# A nanobody against the arginine-rich face of a helix-turn-helix protein

The surface we are looking at is mostly helical, and it is rich in charge. On one side, an aspartate and an arginine sit near the end of a helix that runs into a glycine-containing loop. On the other, a helix presents two more arginines, with a serine, a threonine and a valine around them. This surface belongs to our target, a bacterial HTH cro/C1-type domain-containing protein, and the binder covering it is a nanobody of 112 residues.

Here is the target: MARRANAAPEPEDPHGVSVHLDEVLADRGMTLTELADRVGVTVVNLSVLKNGRAKAVRFSTLTRICRVLECQPGDILRVD

And here is the starting nanobody: EVQLVESGGGLVQAGGSLRLSCVASGITDDLDGVAWYRQPPGNERDWVATINPDKPAYADSVKGRFTVSRDNAKNTLYLQMNSLEPEDTATYYCWDLIEGIWGQGTLVTVSS

Computed backbone of the complex, before any changes:
């Protein structure tokens, strides 16, 4: 099977989704703790997401995050 | 099209108490995406409190004075406000973070 030669395989975490929550938080001047409080989730859950270690995120959590940060899912989650 | 209705606002003396209600309709599964915000006169909306089943959260300015609660049978979110200060004067809204819908608001005026 041929693959695109310029794809950048990443051996450590195969889900291929990069998380840019830190950039959005910085742009809004909001801490992770403030976001967790406003969204109604634990800081631990957000920290796992922020660090790219989450295997999944609930759509409802993603919506709440985006509402509070006034952004779109694509500002937080990208596929390079 | 309004699915969130706040009530319970009014004029109260500093040190007094009020309980606000937010009645939700049309999105009644769990209300876990609804929060209280307030807009002081001439200012932007400020977050007040978010209810979560086991861990409600509050803005620093209201901690220890305000308590959120929910009555699932009535699809109603409450905000109990104690030890009110003139700085608490604002229009209070509930906001559904999932649907992106604001209530119409209820005015609270705290006089000194």
């Amino acid at each position: 099977m041929a693959r695109r030669a310029n794809a950048a395989p990443e051996p450590e975490d195969p889900h291929g989704v990069s998380v840019h929550l830190d950039e959005v938080l910085a742009d809004r001047g909001m801490t992770l703790t403030e976001l967790a409080d406003r969204v109604g989730v634990t800081v631990v859950n957000l920290s796992v997401l922020k660090n790219g270690r989450a295997k999944a995120v609930r759509f409802s959590t993603l919506t709440r995050i985006c509402r509070v940060l006034e952004c779109q899912p694509g500002d937080i989650l990208r596929v390079d | 099209e309004v699915q969130l209705v706040e009530s319970g606002g009014g004029l109260v003396q500093a040190g007094g108490s009020l309980r606000l209600s937010c009645v939700a309709s049309g999105i009644t599964d769990d209300l876990d995406g609804v929060a209280w915000y307030r807009q002081p006169p001439g200012n932007e909306r400020d977050w007040v409190a978010t209810i979560n089943p086991d861990k409600p959260a509050y803005a620093d300015s209201v901690k220890g004075r305000f308590t959120v609660s929910r009555d699932n049978a009535k699809n109603t979110l409450y905000l109990q406000m104690n030890s009110l200060e003139p700085e608490d004067t604002a229009t209070y809204y509930c906001w559904d973070l999932i649907e992106g819908i604001w209530g119409q608001g209820t005015l609270v005026t705290v006089s000194s």

Every structure and binding outcome here is a prediction, and none has been checked by experiment. Residues are numbered sequentially along each chain, with no antibody numbering scheme.

Let's get our bearings. The binder's framework residue W47 rests against target D37 and R38. In CDR2, A57 touches target D37, N52 lies against target G40, and T50 leans on target R38 and hydrogen bonds to its backbone. In CDR3, W95 meets target R67, while L97 and I98 lie against target R64 and use their backbones to hydrogen bond to R67. We compare each mutant with the reference, meaning the best design so far, which for now is the starting nanobody.

## CDR2 and CDR3 against the target's helices

Introducing A57S into the binder leaves its predicted affinity for the target about the same. The alanine rests against target D37, and the serine keeps that contact while adding a hydrogen bond. Perhaps the bond only repays the cost of taking polar groups out of water. We keep the alanine.

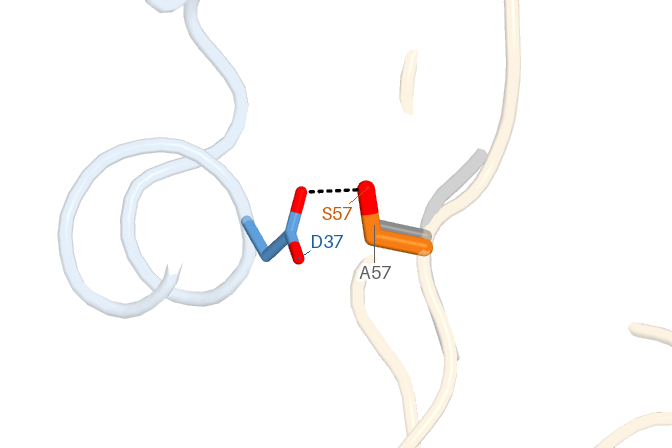
A57S beside target D37, with the old side chain in gray, the new one in orange and the target in blue. These views use one predicted model apiece and draw its polar contacts as dashes; some don't hold up in repeat predictions, and the text doesn't count them.

L97Y, when compared with the reference, produces much looser predicted binding. The CDR3 leucine lies along target R64, with its backbone bonded to target R67. With tyrosine there, the binder cannot be placed with confidence, so we have no new contacts to inspect. One reading is that a long, rigid ring fits poorly where the branched leucine sits.

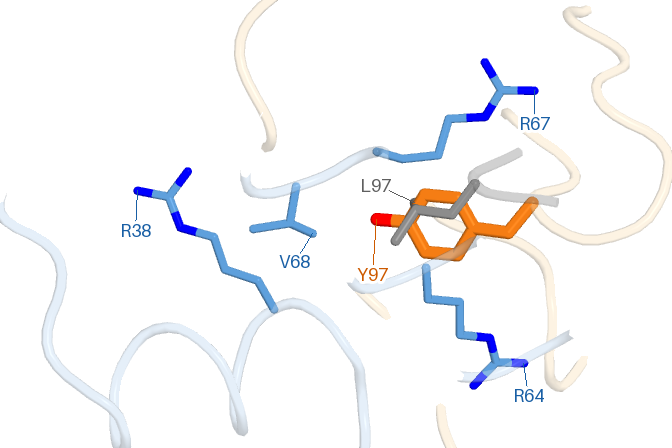
L97Y among target R38, R64, R67 and V68.

Introduced into this binder, N52Q+I98Y+E99D is a large setback for modelled binding. In the reference, N52 touches target G40, I98 covers target S60 and R64, and E99 only grazes target R67. The mutant has no reliable bound arrangement, and with both loops altered together, we cannot assign the loss to any one change.

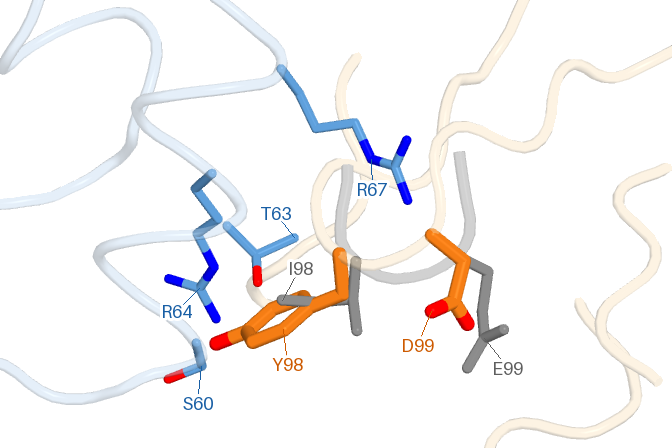
I98Y+E99D near target S60, T63, R64 and R67, with the mutant laid onto the reference pose.

Introducing K55Y+I98D leaves the computed affinity essentially unchanged. In CDR2, K55 has no lasting contact, and the tyrosine just brushes target D37. At binder position 98, aspartate gives up the isoleucine's packing against target S60 and R64 for a salt bridge to R64, keeping the backbone bond to target R67. This may be an even trade of packing for charge pairing, and the reference stays as it is.

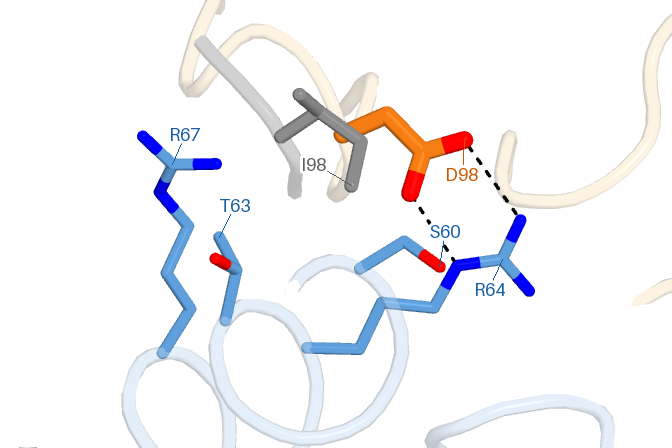
I98D beside target S60, T63, R64 and R67.

N52L+A57L, set against the reference, gives far looser predicted binding. The binder's asparagine sits against target G40 and its alanine against target D37, but with leucines at both positions no convincing complex emerges. Leucine is bulkier than alanine and lacks asparagine's polar amide, so either change could be a poor match for this polar edge.

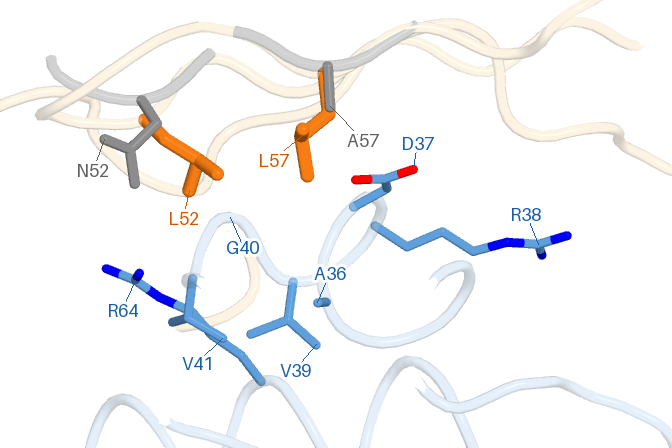
N52L+A57L overlaid on the reference pose, with target A36 through V41 and R64.

In this binder, K55G+I98V is a major setback for predicted binding. K55 has no steady partner to lose, whereas I98 lies against target S60 and R64. Valine shortens that side chain, and glycine may make CDR2 more flexible. Both explanations are tentative, because the mutant's position on the target is uncertain.

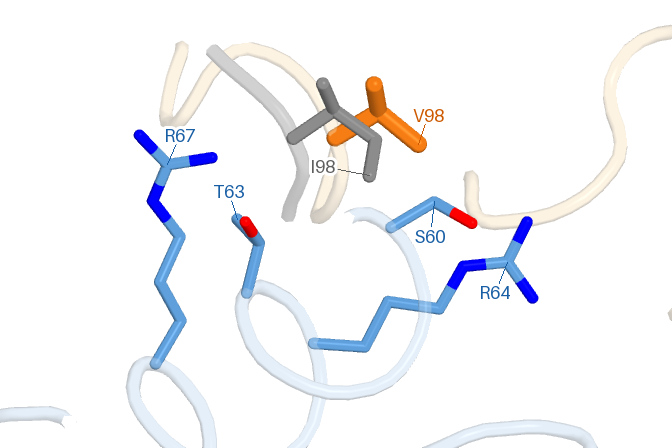
I98V with target S60, T63, R64 and R67.

Introducing N52G+G100L sharply lowers the expected affinity. One change removes the binder side chain that meets target G40, and the other adds a side chain where CDR3 only skims target R67. No dependable pose remains. Glycine allows backbone shapes that other residues resist, so adding it to one loop or removing it from the other might disturb the fit.

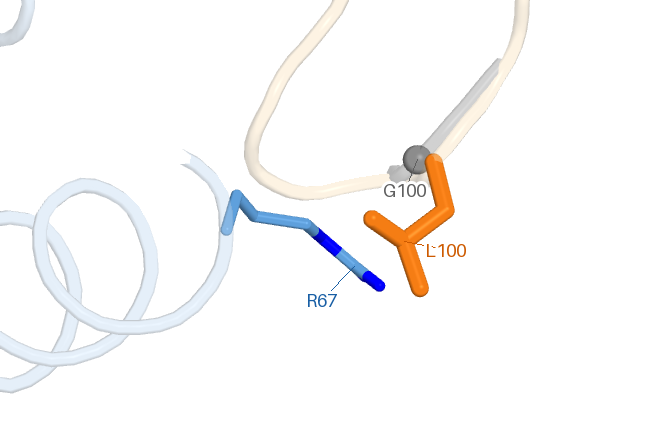
G100L near target R67, with the mutant superimposed on the reference pose.

L97F+E99D, compared with the reference, produces much weaker modelled binding. The leucine's contacts with target R64 and R67, and the glutamate's light touch on R67, give way to a complex too uncertain to read. Since tyrosine alone at binder position 97 also fares badly, the ring is a reasonable suspect, although this mutant does not separate it from E99D.

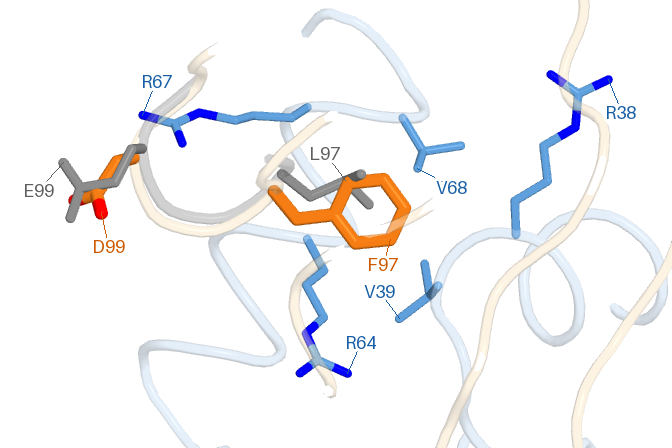
L97F+E99D among target R38, V39, R64, R67 and V68.

Introduced together, K55I+E99T is a large setback for computed binding. Binder K55 makes no steady contact and E99 hardly reaches target R67, yet the mutant has no trustworthy placement. The contacts don't explain this one. It does warn us that residues contributing little direct contact are not necessarily free to change.

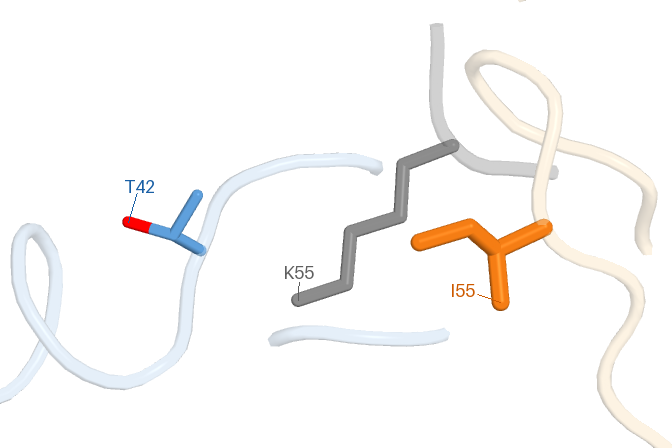
K55I near target T42.

## Around target R64 and R67

Introducing D32E into CDR1 leaves the predicted affinity about where it is. The aspartate scarcely reaches target R64, while glutamate, longer by one methylene, forms a salt bridge with it. The attraction may be offset by the cost of holding a flexible, well-hydrated side chain in place. The reference keeps D32.

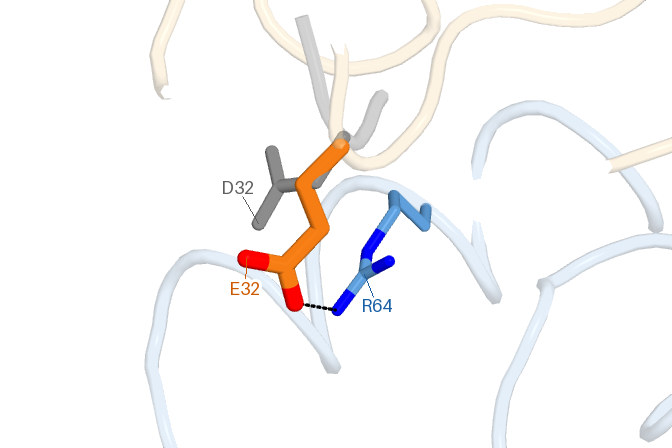
D32E beside target R64.

D32E+I98W, compared with the reference, produces far looser predicted binding. In the reference, D32 grazes target R64 and I98 rests on target S60 and R64; the mutant cannot be positioned reliably. We have just seen that D32E alone is neutral, which points to the tryptophan, at least in this pairing. Its double ring may be too large for the site.

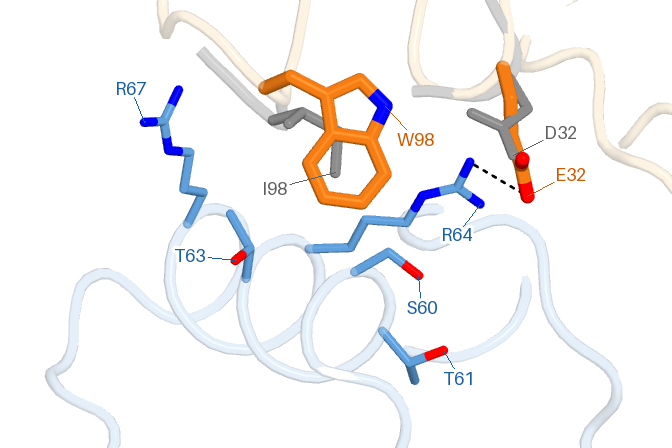
D32E+I98W with target S60, T61, T63, R64 and R67.

Introduced into this binder, W95F is a roughly neutral change for modelled binding. Phenylalanine lies against target R67 as tryptophan does, and binder E99 gains a backbone hydrogen bond to the same arginine. Aromatic faces are common partners for arginine, and the smaller ring appears to be enough. With no clear gain, we keep W95.

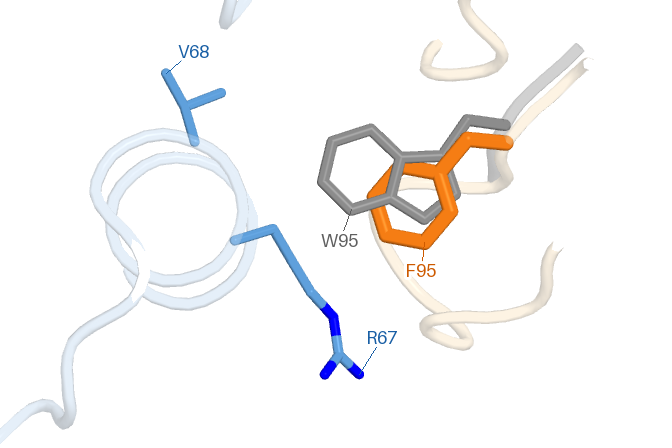
W95F next to target R67 and V68.

Introducing K55Y+I98D+E99R increases the binder's predicted affinity for the target. D98 again replaces the isoleucine's packing with a salt bridge to target R64 and keeps the backbone bond to target R67. Y55 has no steady contact, and R99, like the glutamate before it, only brushes R67.

Recall that K55Y+I98D is neutral, so E99R makes the difference in this background. Its direct contacts don't tell us why. One possibility is that it relieves repulsion between neighboring acids at binder positions 98 and 99. All three changes go forward into the new reference.

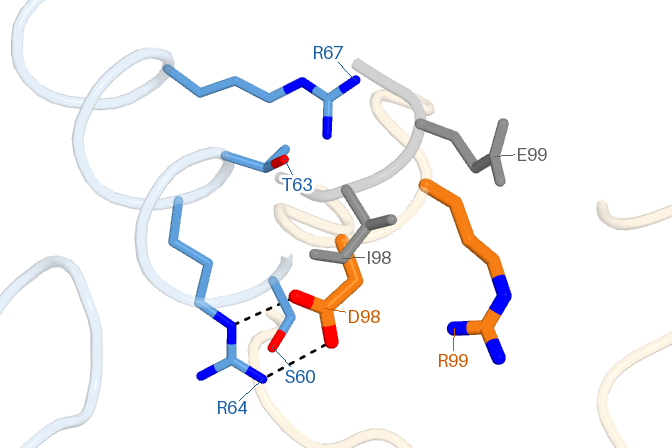
I98D+E99R with target S60, T63, R64 and R67.

W95S, when compared with this new reference, produces much looser computed binding. Serine removes the ring that lies against target R67, and the complex is no longer predicted with confidence. Put that beside the neutral result for phenylalanine, and binder position 95 seems to need a broad side chain, probably an aromatic one.

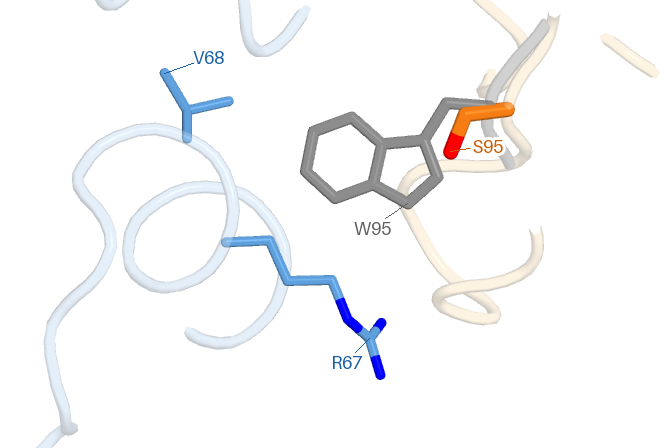
W95S laid onto the reference pose, beside target R67 and V68.

Introduced into CDR1, G33R is a setback for predicted binding. The glycine makes only glancing contact with target R64. The new arginine does pack against R64, but it also brings its own positive charge close, and the repulsion plausibly outweighs the added contact.

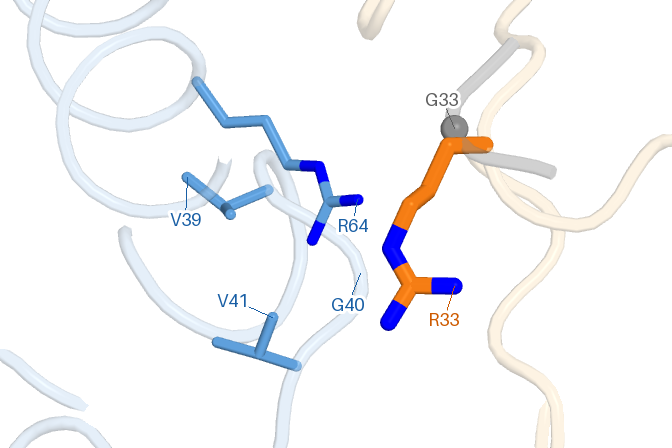
G33R among target V39, G40, V41 and R64.

Introducing G33A at the same position raises the predicted affinity. Where glycine hardly meets target R64, alanine sets an uncharged methyl group against it. Contacts also appear elsewhere: binder N52 hydrogen bonds to the backbone of target V39, and binder W95 reaches target V68. A small, neutral side chain seems to fill the gap and help the surrounding interface settle. G33A joins the reference.

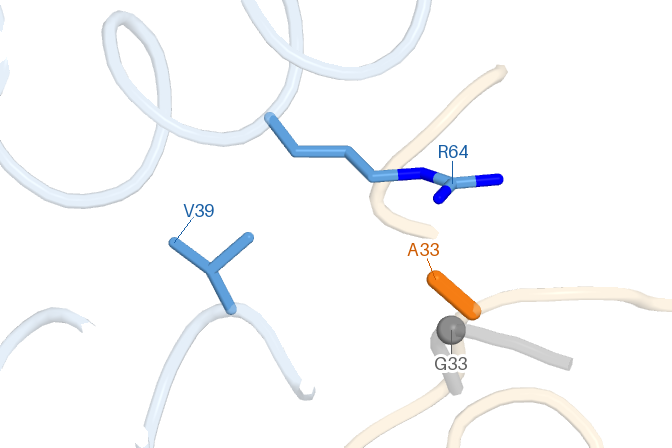
G33A beside target V39 and R64.

## Across the site, from target D37 to R67

T50L+L97H+G100A, compared with the reference, gives far weaker modelled binding. Leucine at binder position 50 lacks the hydroxyl that threonine can offer the backbone of target R38. Histidine puts a polar ring where L97 lies along target R64, and alanine replaces a glycine that skims target R67. With no credible pose for the mutant, any of these could be responsible.

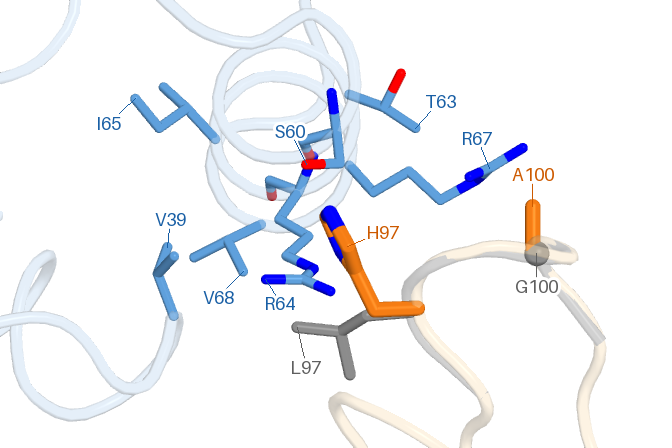
L97H+G100A overlaid on the reference pose, with target residues including V39, R64, R67 and V68.

In this binder, A57L+L97A is a large setback for expected binding. It enlarges the side chain against target D37 and trims the one against target R64, leaving the binder's placement unresolved. Crowding at the first site and lost packing at the second are both plausible, but neither change is tested alone.

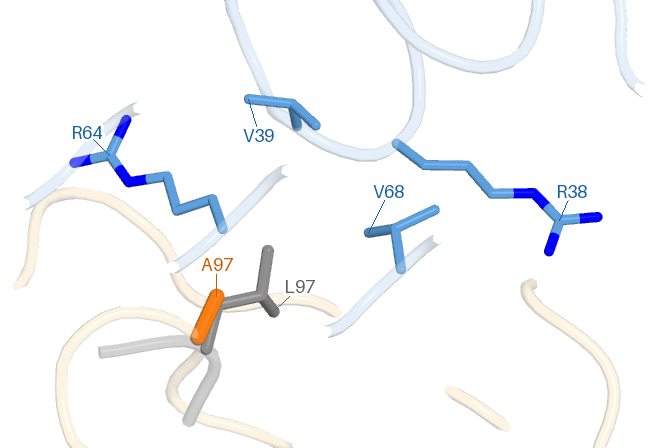
L97A among target R38, V39, R64 and V68.

Introducing D32E+A57S increases the predicted affinity. In the current reference, binder D32 already forms a salt bridge with target R64, and glutamate preserves it. Serine keeps the alanine's contact with target D37 and adds a hydrogen bond, this time to that residue's backbone. Each change alone is neutral in the starting nanobody, so the gain may come from pairing them or from the changes adopted since. We carry both forward.

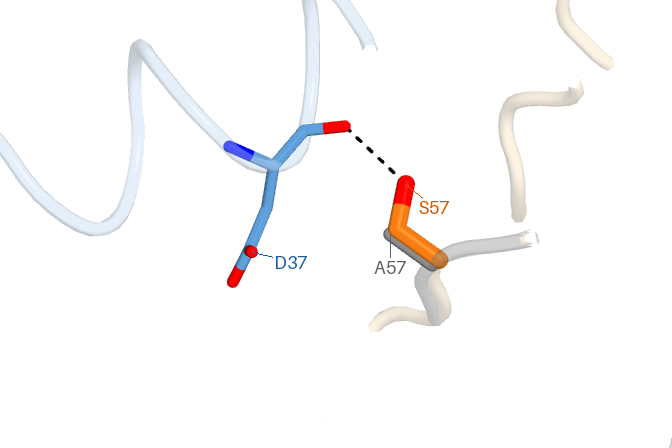
A57S next to target D37.

## The whole interface

That mutant is our best design overall, and it differs from the start by D32E+G33A+K55Y+A57S+I98D+E99R. Its predicted binding is far better than the starting nanobody's, though confidence in the modelled interface is moderate.

Here is its sequence: EVQLVESGGGLVQAGGSLRLSCVASGITDDLEAVAWYRQPPGNERDWVATINPDYPSYADSVKGRFTVSRDNAKNTLYLQMNSLEPEDTATYYCWDLDRGIWGQGTLVTVSS

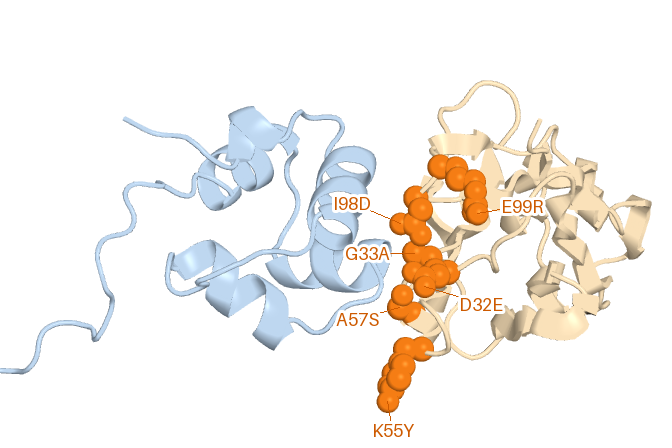
The whole final complex, with the target in pale blue, the binder in pale orange and the side chains that differ from the start as orange spheres.

So what does this target want from a binder? The predictions favor surrounding target R64 with acids for its charge and aliphatic groups for packing: E32 and D98 supply the salt bridges, while A33 and L97 lie against it. For target R67, they favor backbone hydrogen bonds from binder positions 97 and 98, and an aromatic ring at 95, where tryptophan also reaches target V68. Along target D37 to G40, the favored design keeps W47 for packing and uses the compact polar residues T50, N52 and S57 to bond to the target's backbone. At the margin, arginine at binder position 99 is favored alongside Y55 and D98, despite making little contact.

The predictions argue against a positive charge at binder position 33, a side chain as small as serine at 95, and large aromatic rings at 97 or 98. Every mutant that replaces N52 or L97, or puts leucine at 57, fares much worse, although most carry other changes too. And since a new hydrogen bond or salt bridge can leave predicted binding unchanged, judge each change together with the rest of the design.